Mutating an antibody Fv against a Planctomycetia nucleic acid-binding protein

The target is a nucleic acid-binding protein from Planctomycetia, possibly a single domain of it: MLEKFRDDAVFADAHYWIAMLNPCDQWHQQVRIVSERLGKVTIVTTDEVLTEVLNAFSGYGKGPRNAVCGLLYRMRLNKSIVIVEQSRASFDFGLSLYDARNDKGYSLVDCISMNTMRRMVIQRILTADQHFAQEGFTVLIK

The starting heavy and light chains, each numbered sequentially, are: VH: EVQLVESGGGLVQPGGSLRLSCAASGFTLSDYYMHWVRQAPGKGLEWVAAINVKNGNTYYADSVKGRFTISADTSKNTAYLQMNSLRAEDTAVYYCSRRKGSGPLRVWGQGTLVTVSS VL: DIQMTQSPSSLSASVGDRVTITCRASQDIYSGLAWYQQKPGKAPKLLIYSADDLQSGVPSRFSGSRSGTDFTLTISSLQPEDFATYYCQQYFDVAVTFGQGTKVEIK

The predicted pose of the binder on its target:
Amino acid sequence: MLEKFRDDAVFADAHYWIAMLNPCDQWHQQVRIVSERLGKVTIVTTDEVLTEVLNAFSGYGKGPRNAVCGLLYRMRLNKSIVIVEQSRASFDFGLSLYDARNDKGYSLVDCISMNTMRRMVIQRILTADQHFAQEGFTVLIK
Amino acid sequence: EVQLVESGGGLVQPGGSLRLSCAASGFTLSDYYMHWVRQAPGKGLEWVAAINVKNGNTYYADSVKGRFTISADTSKNTAYLQMNSLRAEDTAVYYCSRRKGSGPLRVWGQGTLVTVSS
Amino acid sequence: DIQMTQSPSSLSASVGDRVTITCRASQDIYSGLAWYQQKPGKAPKLLIYSADDLQSGVPSRFSGSRSGTDFTLTISSLQPEDFATYYCQQYFDVAVTFGQGTKVEIK
């Protein structure tokens, strides 16, 4: 029973999911290595992140489009993955952070993810995006 | 051997102040969130405040905002609750508790009693 | 602000009884729900976390379950040491909140 590591959840952004799904992605090997080192842990993501993932595969034809849908369906059945639902609140709080950090290059989805992590007490993120390090989070993909 | 010990409770008049301490042993505070939770006599548990010790961010229940300040001193491995402008409804046993990341409040101290009375 | 509505507020039961206590969250908290046991003069003791995971050292007669925003603590066969007050707690948010508590008494 290794439950103590499970309850220190990690957030996964679009870079993580895209890299996991695409073996040709520059981050594919690093993502696999980090995932193995984390072991059994709850992974948290959002509808907004998954929107970016789906959009990234929009133009690649039937095969990649089917693969990303398959990933999302498997994620819904995985008890170790939490998908936080989009809402008016997540958008409005995201916009507030976007506005408050007008000197930064944060996308709205980044802002929504940062707010989600702060709310859910999540410190670690599966991304290579250094914007999260600027906000004091621990970036796991280097 | 992981242990939290609260101190600093006592009797105080309305409008007065107290500082509670939560001394930690068997772990380093800096890796955790520290919480204060209180329980009025014969009543349920009520969350009061939290601090992310690593980055210093603080969070408060509406009932104590502006009156209470949570802090931590990593050199002393101790968390604090400064309580100002105390009211009768602040009378409670105050517990400190520890949380790792998104995990539950797993480790609790024994509590310290604060009584606010004329 | 996430409200936790716990029921019943008290119950009477005999040793050996199956006891069920429920909590409802005012919004989705996913698996971010814990159950605590508290005896008079003592700090709360964690029983269940992540809605249905048993804390180390807690007897297997305790179990938790989740259906949407409804959560259940079950004691399959009540023992004399189980007469206590039980609290649910959401920890999905940094601002944790507790149910009102359920006092389990000897019938």

All structures here are computed, and every statement about binding is a prediction from a modeled interface, not a measurement.

The first trial is light D93Y, and the complex is predicted to be far looser than with the starting design, our initial baseline. Light D93, in CDR-L3, forms a salt bridge with R119 on a target helix. Tyrosine removes the negative charge and adds a bulky ring, and either could be costly. The variant has no reliable pose, so its contacts cannot be read.

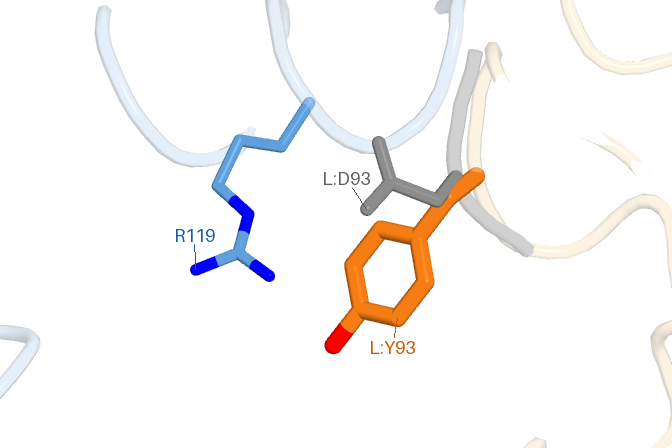
Light D93Y beside target R119, with the old side chain in gray, the new one in orange and target residues in blue. Here and below, any dashes link polar atoms that lie close in one sampled model; the text counts only contacts that most of the models share.

Following heavy R99Q and light D93E in trial 2, the complex shows severely impaired predicted binding. Heavy R99, in CDR-H3, rests against target V121, and glutamine is shorter and uncharged. Glutamate keeps the charge that light D93 offers target R119 but holds it one carbon farther out. No dependable pose emerges, and either mutation could be responsible.

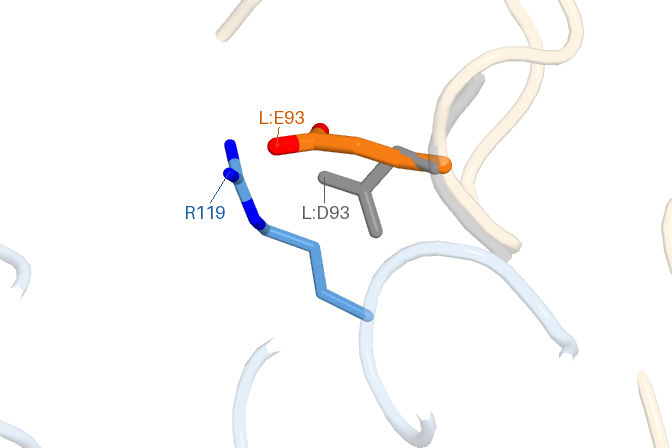
Light D93E shown with target R119.

Trial 3 combines heavy G103S with light G32N, and this variant is predicted to bind the target better. Heavy 103, in CDR-H3, hydrogen bonds to target D7 backbone to backbone both before and after. Light 32, in CDR-L1, goes from no stable contact to grazing target M120. Replacing glycines may steady the loops, but such small contact changes explain little. Both mutations enter the baseline.

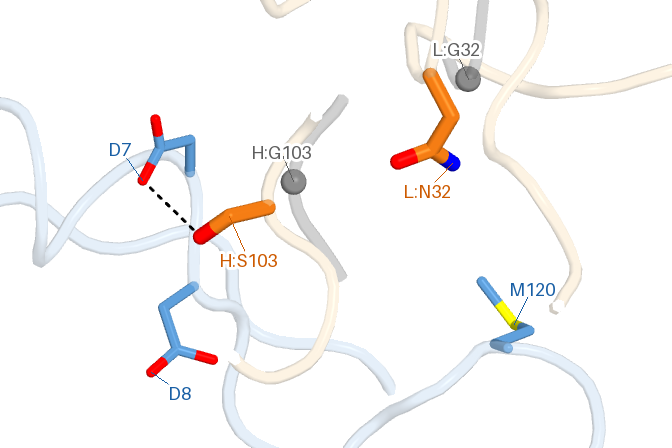
Heavy G103S and light G32N with target D7, D8 and M120.

In trial 4, heavy N57D and the reversion heavy S103G leave the modeled binder about as sticky as the baseline. Heavy 57, in CDR-H2, makes no lasting target contact as either residue. Glycine at heavy 103 keeps the bond to target D7, which needs only main-chain atoms. This hints that light N32 mattered more in trial 3, although N57D clouds the comparison. Neither mutation is kept.

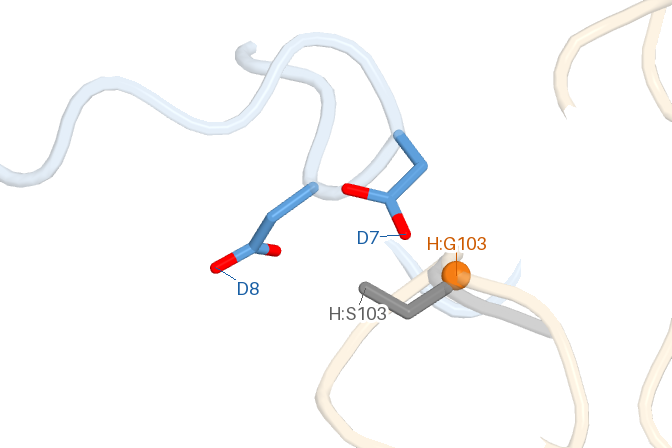
Heavy S103G next to target D7 and D8.

Trial 5 brings heavy S102R, heavy R106I and light Y30N, which on this prediction would make binding much weaker. In CDR-H3, heavy S102 hydrogen bonds to the target backbone at D7, A9 and V121, and heavy R106 forms a salt bridge with target D7. Light Y30, in CDR-L1, lies against V82 and V84 on a target strand. The mutations enlarge a closely held residue, remove a charge and remove a ring all at once. With no trustworthy pose, we cannot divide the blame.

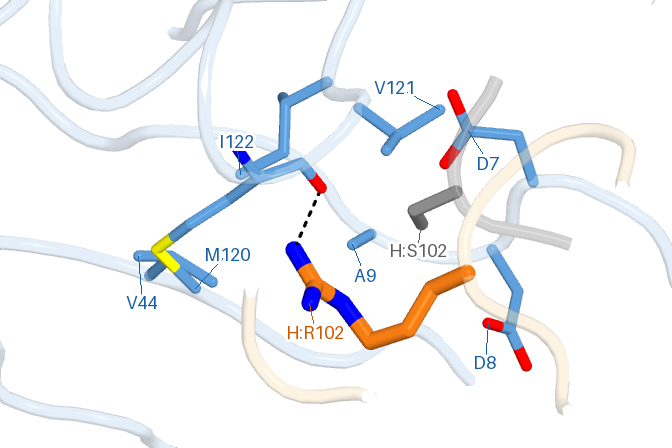
Heavy S102R among target D7, D8, A9, M120 and V121.

For light F92W in trial 6, the predicted binding verdict is sharply worsened. Light F92, in CDR-L3, sits against target R119 and M120, where a phenyl ring suits the nonpolar parts of both side chains. Tryptophan is also aromatic, yet the model cannot place the variant with confidence. Its larger ring system probably does not fit.

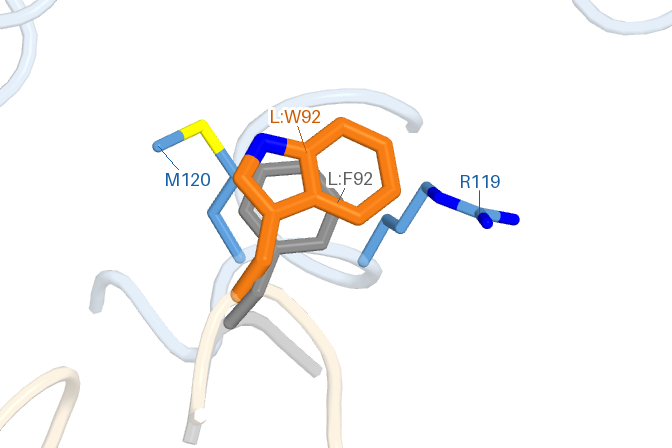
Light F92W with target R119 and M120.

With heavy S102W and light F92L in trial 7, the modeled complex is likely much looser than with the baseline. Tryptophan replaces the small serine that bonds to the target backbone, while leucine offers target R119 and M120 less surface than phenylalanine does. The pose is unresolved. Crowding at heavy 102 would fit this trial and trial 5, though neither isolates it.

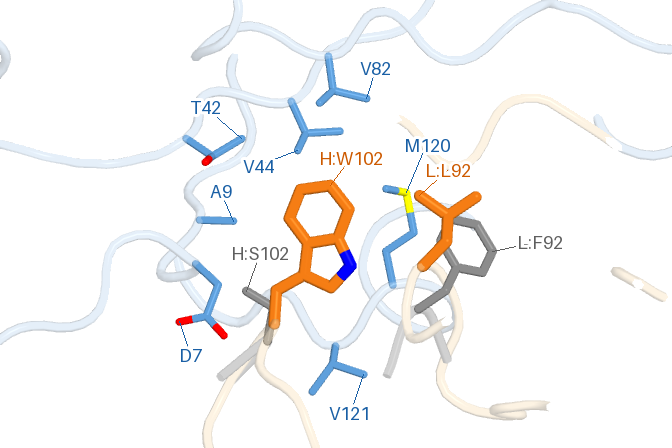
Heavy S102W and light F92L near target D7, A9, V82, M120 and V121.

After heavy R99V, light L54V and light D93E in trial 8, predicted binding is greatly impaired, with no credible pose. Valine shortens the heavy 99 side chain that lies on target V121. Light L54, in CDR-L2, has no consistent target contact, and in this baseline light D93 only brushes target R119 and V121. As in trial 2, loss of heavy R99 accompanies D93E, so their effects remain entangled.

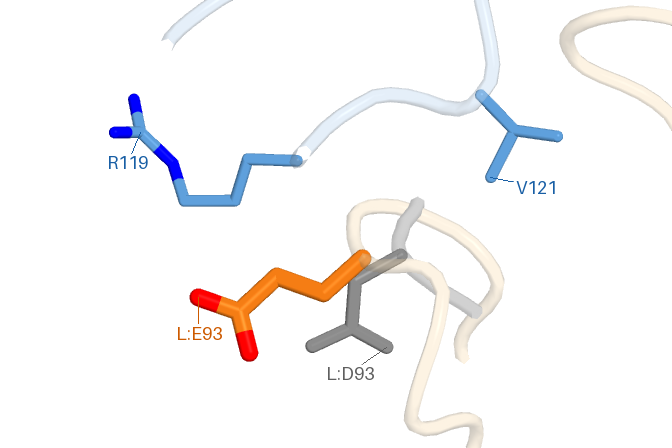
Light D93E alongside target R119 and V121.

The trial 9 variant, heavy Y33K with light F92D, is expected to bind the target far worse. Heavy Y33, in CDR-H1, contacts target V121, and light F92 covers target R119 and M120. Aspartate might seem a natural partner for that arginine, but both mutations put charges where rings meet largely nonpolar surface. That may be the cost, though the pose is too uncertain to show it.

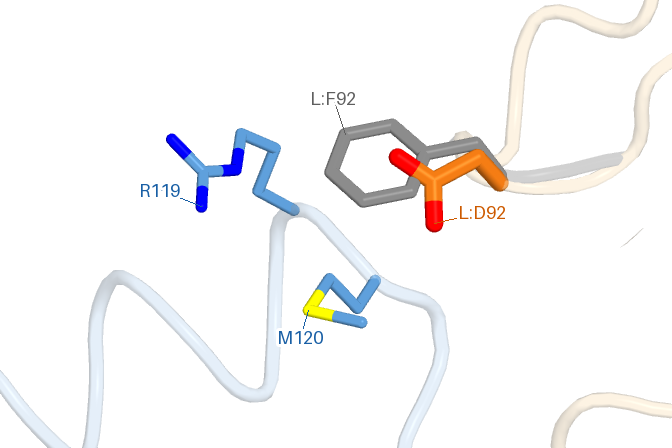
Light F92D with target R119 and M120, the variant laid onto the baseline's pose.

In trial 10, heavy R99E, heavy G101E and light S56H render the modeled binder much less sticky, and it finds no convincing pose. Heavy R99 lies on target V121, heavy G101 skims target D8 and V121, and light S56 in CDR-L2 makes no regular contact. The glutamates make CDR-H3 more negative as it faces target D7 and D8, so repulsion is plausible, as is crowding where glycine stood.

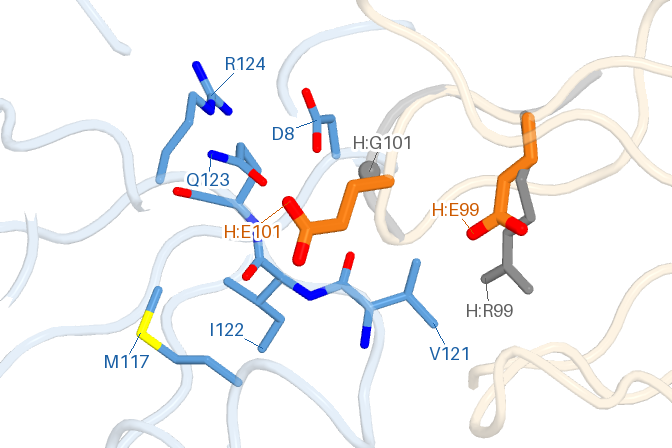
Heavy G101E and R99E near target D8, V121 and Q123, the variant laid onto the baseline's pose.

Trial 11 is heavy Y33V, which on this prediction would make binding stronger. Valine contacts target V121 just as tyrosine does, so the ring is dispensable. Elsewhere, heavy K54 now meets target Q123, and hydrogen bonds present in the starting design return: light Y30 to the backbone of target E85, and light V94 to that of target R119. A compact hydrophobic residue may let the surrounding loops settle closer. Y33V joins the baseline.

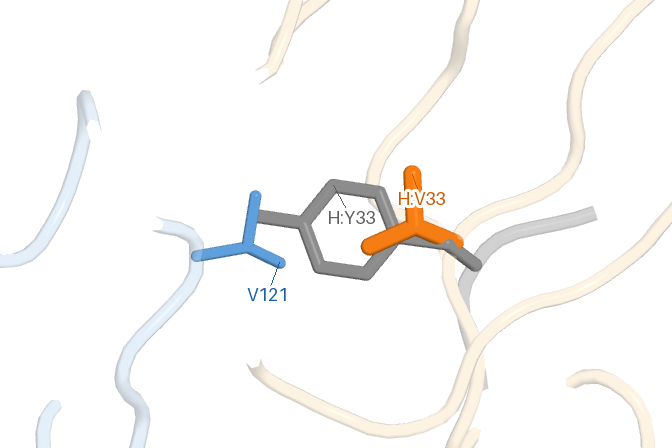
Heavy Y33V against target V121.

For heavy R106T with light Y30K in trial 12, the computed binding verdict is worsened. Heavy 106 trades its salt bridge with target D7 for a hydrogen bond to target E3 and contact with target E3 and F5. Light K30 still touches target V82 and forms a salt bridge with target E85, but loses tyrosine's contact with target V84 and its bond to the E85 backbone. Light Y49 also leaves target D7. The new polar contacts apparently do not repay these losses, and the baseline stands.

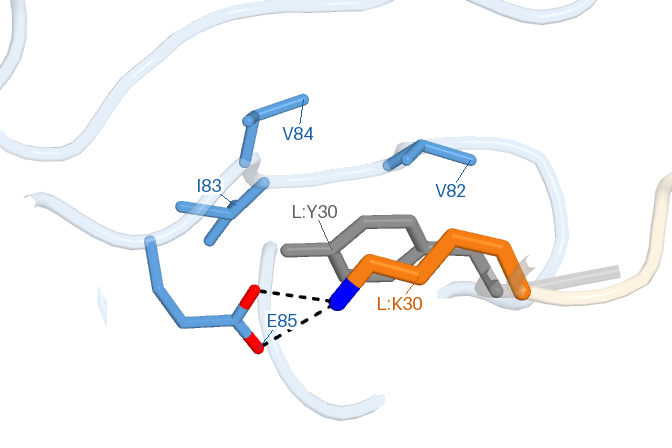
Light Y30K beside target V82, I83, V84 and E85.

With light S31Y in trial 13, the predicted complex is likely no tighter or looser than with the baseline. Serine at this CDR-L1 position has no persistent target contact, whereas tyrosine reaches target K79. A ring can lie comfortably along a lysine's carbon chain, but an added contact need not bring a net gain. The mutation is not adopted here.

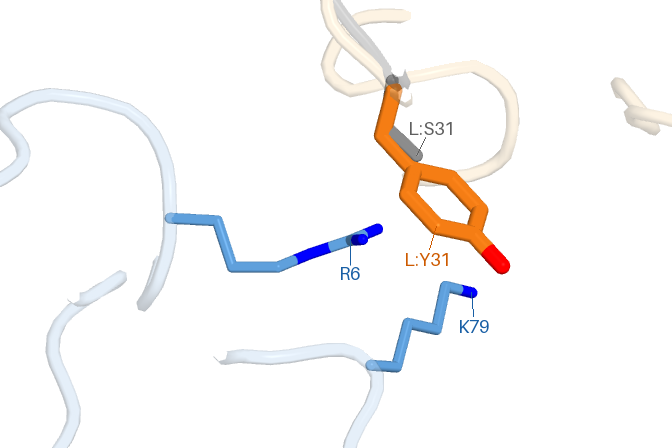
Light S31Y with target R6 and K79.

Following light Y30M in trial 14, the complex shows heavily impaired predicted binding. Methionine keeps the contact with target V82 but gives up target V84 and the hydrogen bond to the target E85 backbone. The pose moves, heavy K54 leaves target Q123, and heavy S102 loses its bond to target D7. Hydrophobicity alone seems insufficient: tyrosine's ring and hydroxyl probably help position the whole binder.

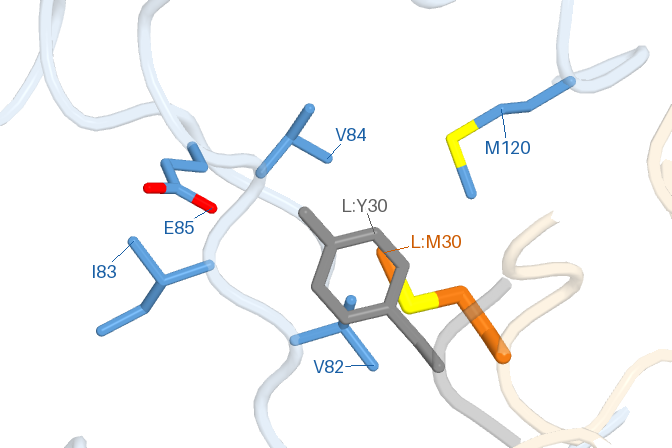
Light Y30M near target V82, I83, V84, E85 and M120.

The trial 15 variant carries heavy S102G, heavy L105F and light S31Y, and is predicted to bind the target better. Heavy 102 gives up its hydrogen bonds to target D7, D8, A9 and V121 and only grazes A9. Heavy 105, in CDR-H3, has no stable target contact before or after, and light Y31 again reaches target K79.

The binder shifts: light Y49 leaves target D7, heavy Y59 meets target V121, and heavy K100 lies against target D8 in a new salt bridge. Glycine may free the loop to reseat, but F105 could also reshape it, and Y31, neutral alone, may matter in the new pose. All three mutations are carried forward.

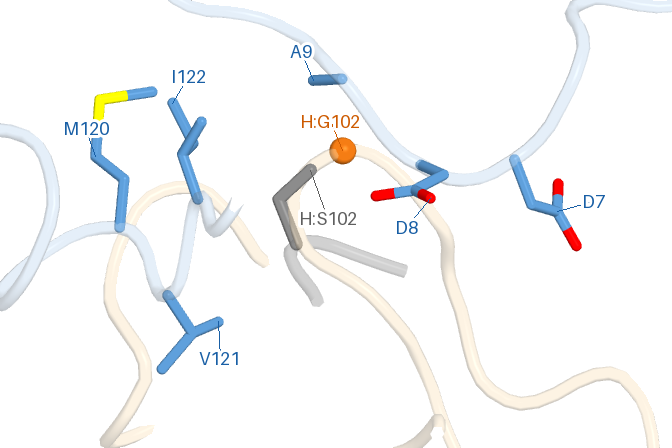
Heavy S102G among target D7, D8, A9, M120 and V121.

In trial 16, heavy K100R, heavy R106Y and light F92L make the modeled binder less sticky. Heavy R100 preserves the salt bridge with target D8 and also touches target D7. Heavy Y106 lies against target E3 and D7 but cannot make arginine's salt bridge. Light L92 retains target M120 while losing target V84 and R119. The losses at heavy 106 and light 92 are the likelier causes, though neither is isolated. The baseline is unchanged.

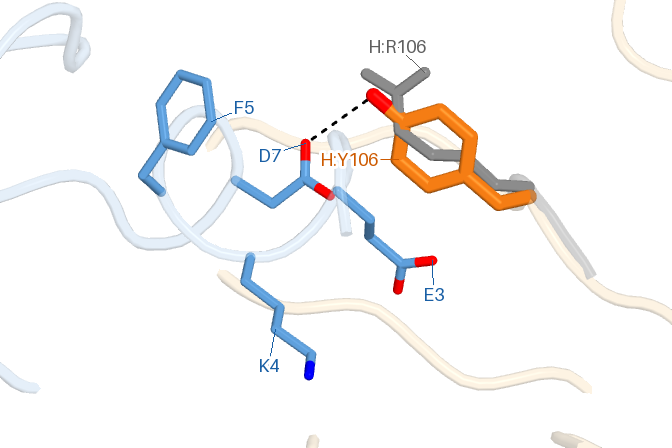
Heavy R106Y with target E3, K4, F5 and D7.

Trial 17 is heavy G102K, which on this prediction would make binding far weaker. Glycine makes only glancing contact with target A9, and the lysine variant has no reliable pose. Despite the acidic target residues nearby, there is probably no room for a long side chain here, consistent with the arginine and tryptophan variants.

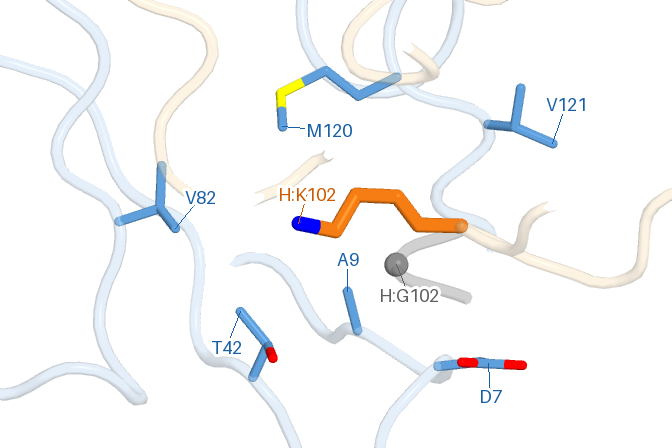
Heavy G102K near target D7, A9, V82, M120 and V121.

The best design is the trial 15 variant, with heavy Y33V, S102G, G103S and L105F and light S31Y and G32N. Its interface is modeled with confidence, and it is predicted to bind far better than the start: VH: EVQLVESGGGLVQPGGSLRLSCAASGFTLSDYVMHWVRQAPGKGLEWVAAINVKNGNTYYADSVKGRFTISADTSKNTAYLQMNSLRAEDTAVYYCSRRKGGSPFRVWGQGTLVTVSS VL: DIQMTQSPSSLSASVGDRVTITCRASQDIYYNLAWYQQKPGKAPKLLIYSADDLQSGVPSRFSGSRSGTDFTLTISSLQPEDFATYYCQQYFDVAVTFGQGTKVEIK

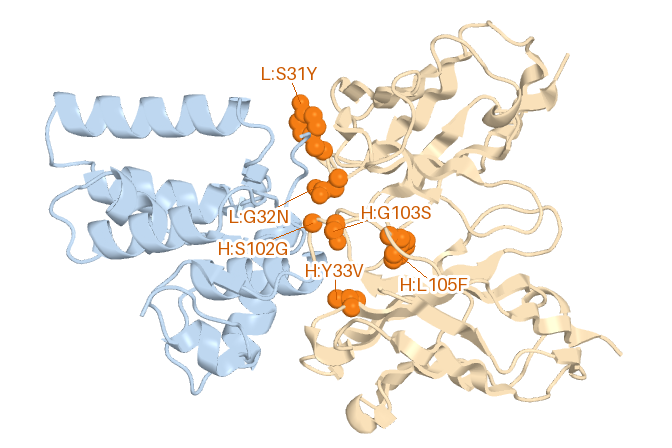
The whole final complex, with the target in pale blue, the binder in pale orange and side chains that differ from the start as orange spheres.

The predictions favor a binder that covers two neighboring nonpolar patches. Around target R119, M120 and V121, they favor compact valine at heavy 33, supported by heavy Y59 and light V94, and phenylalanine at light 92, where tryptophan is too costly. Along the target's V82 to V84 strand, they favor tyrosine at light 30, which both covers the surface and hydrogen bonds to the backbone. Heavy R99 is worth keeping too, although its replacements were never tested alone.

Around these patches, the favored design matches charges: heavy R106 with target D7, heavy K100 with target D8, light D93 with target R119, and the unmutated light D52 and D53 with target K79. CDR-H3 approaches the target's main chain closely, with heavy G101 bonding to target A9 and V121, and the predictions favor glycine or serine at heavy 102 and 103. They argue against bulk at heavy 102 or light 93 and, less directly, against added acids in CDR-H3 or charges in place of the hydrophobic contacts.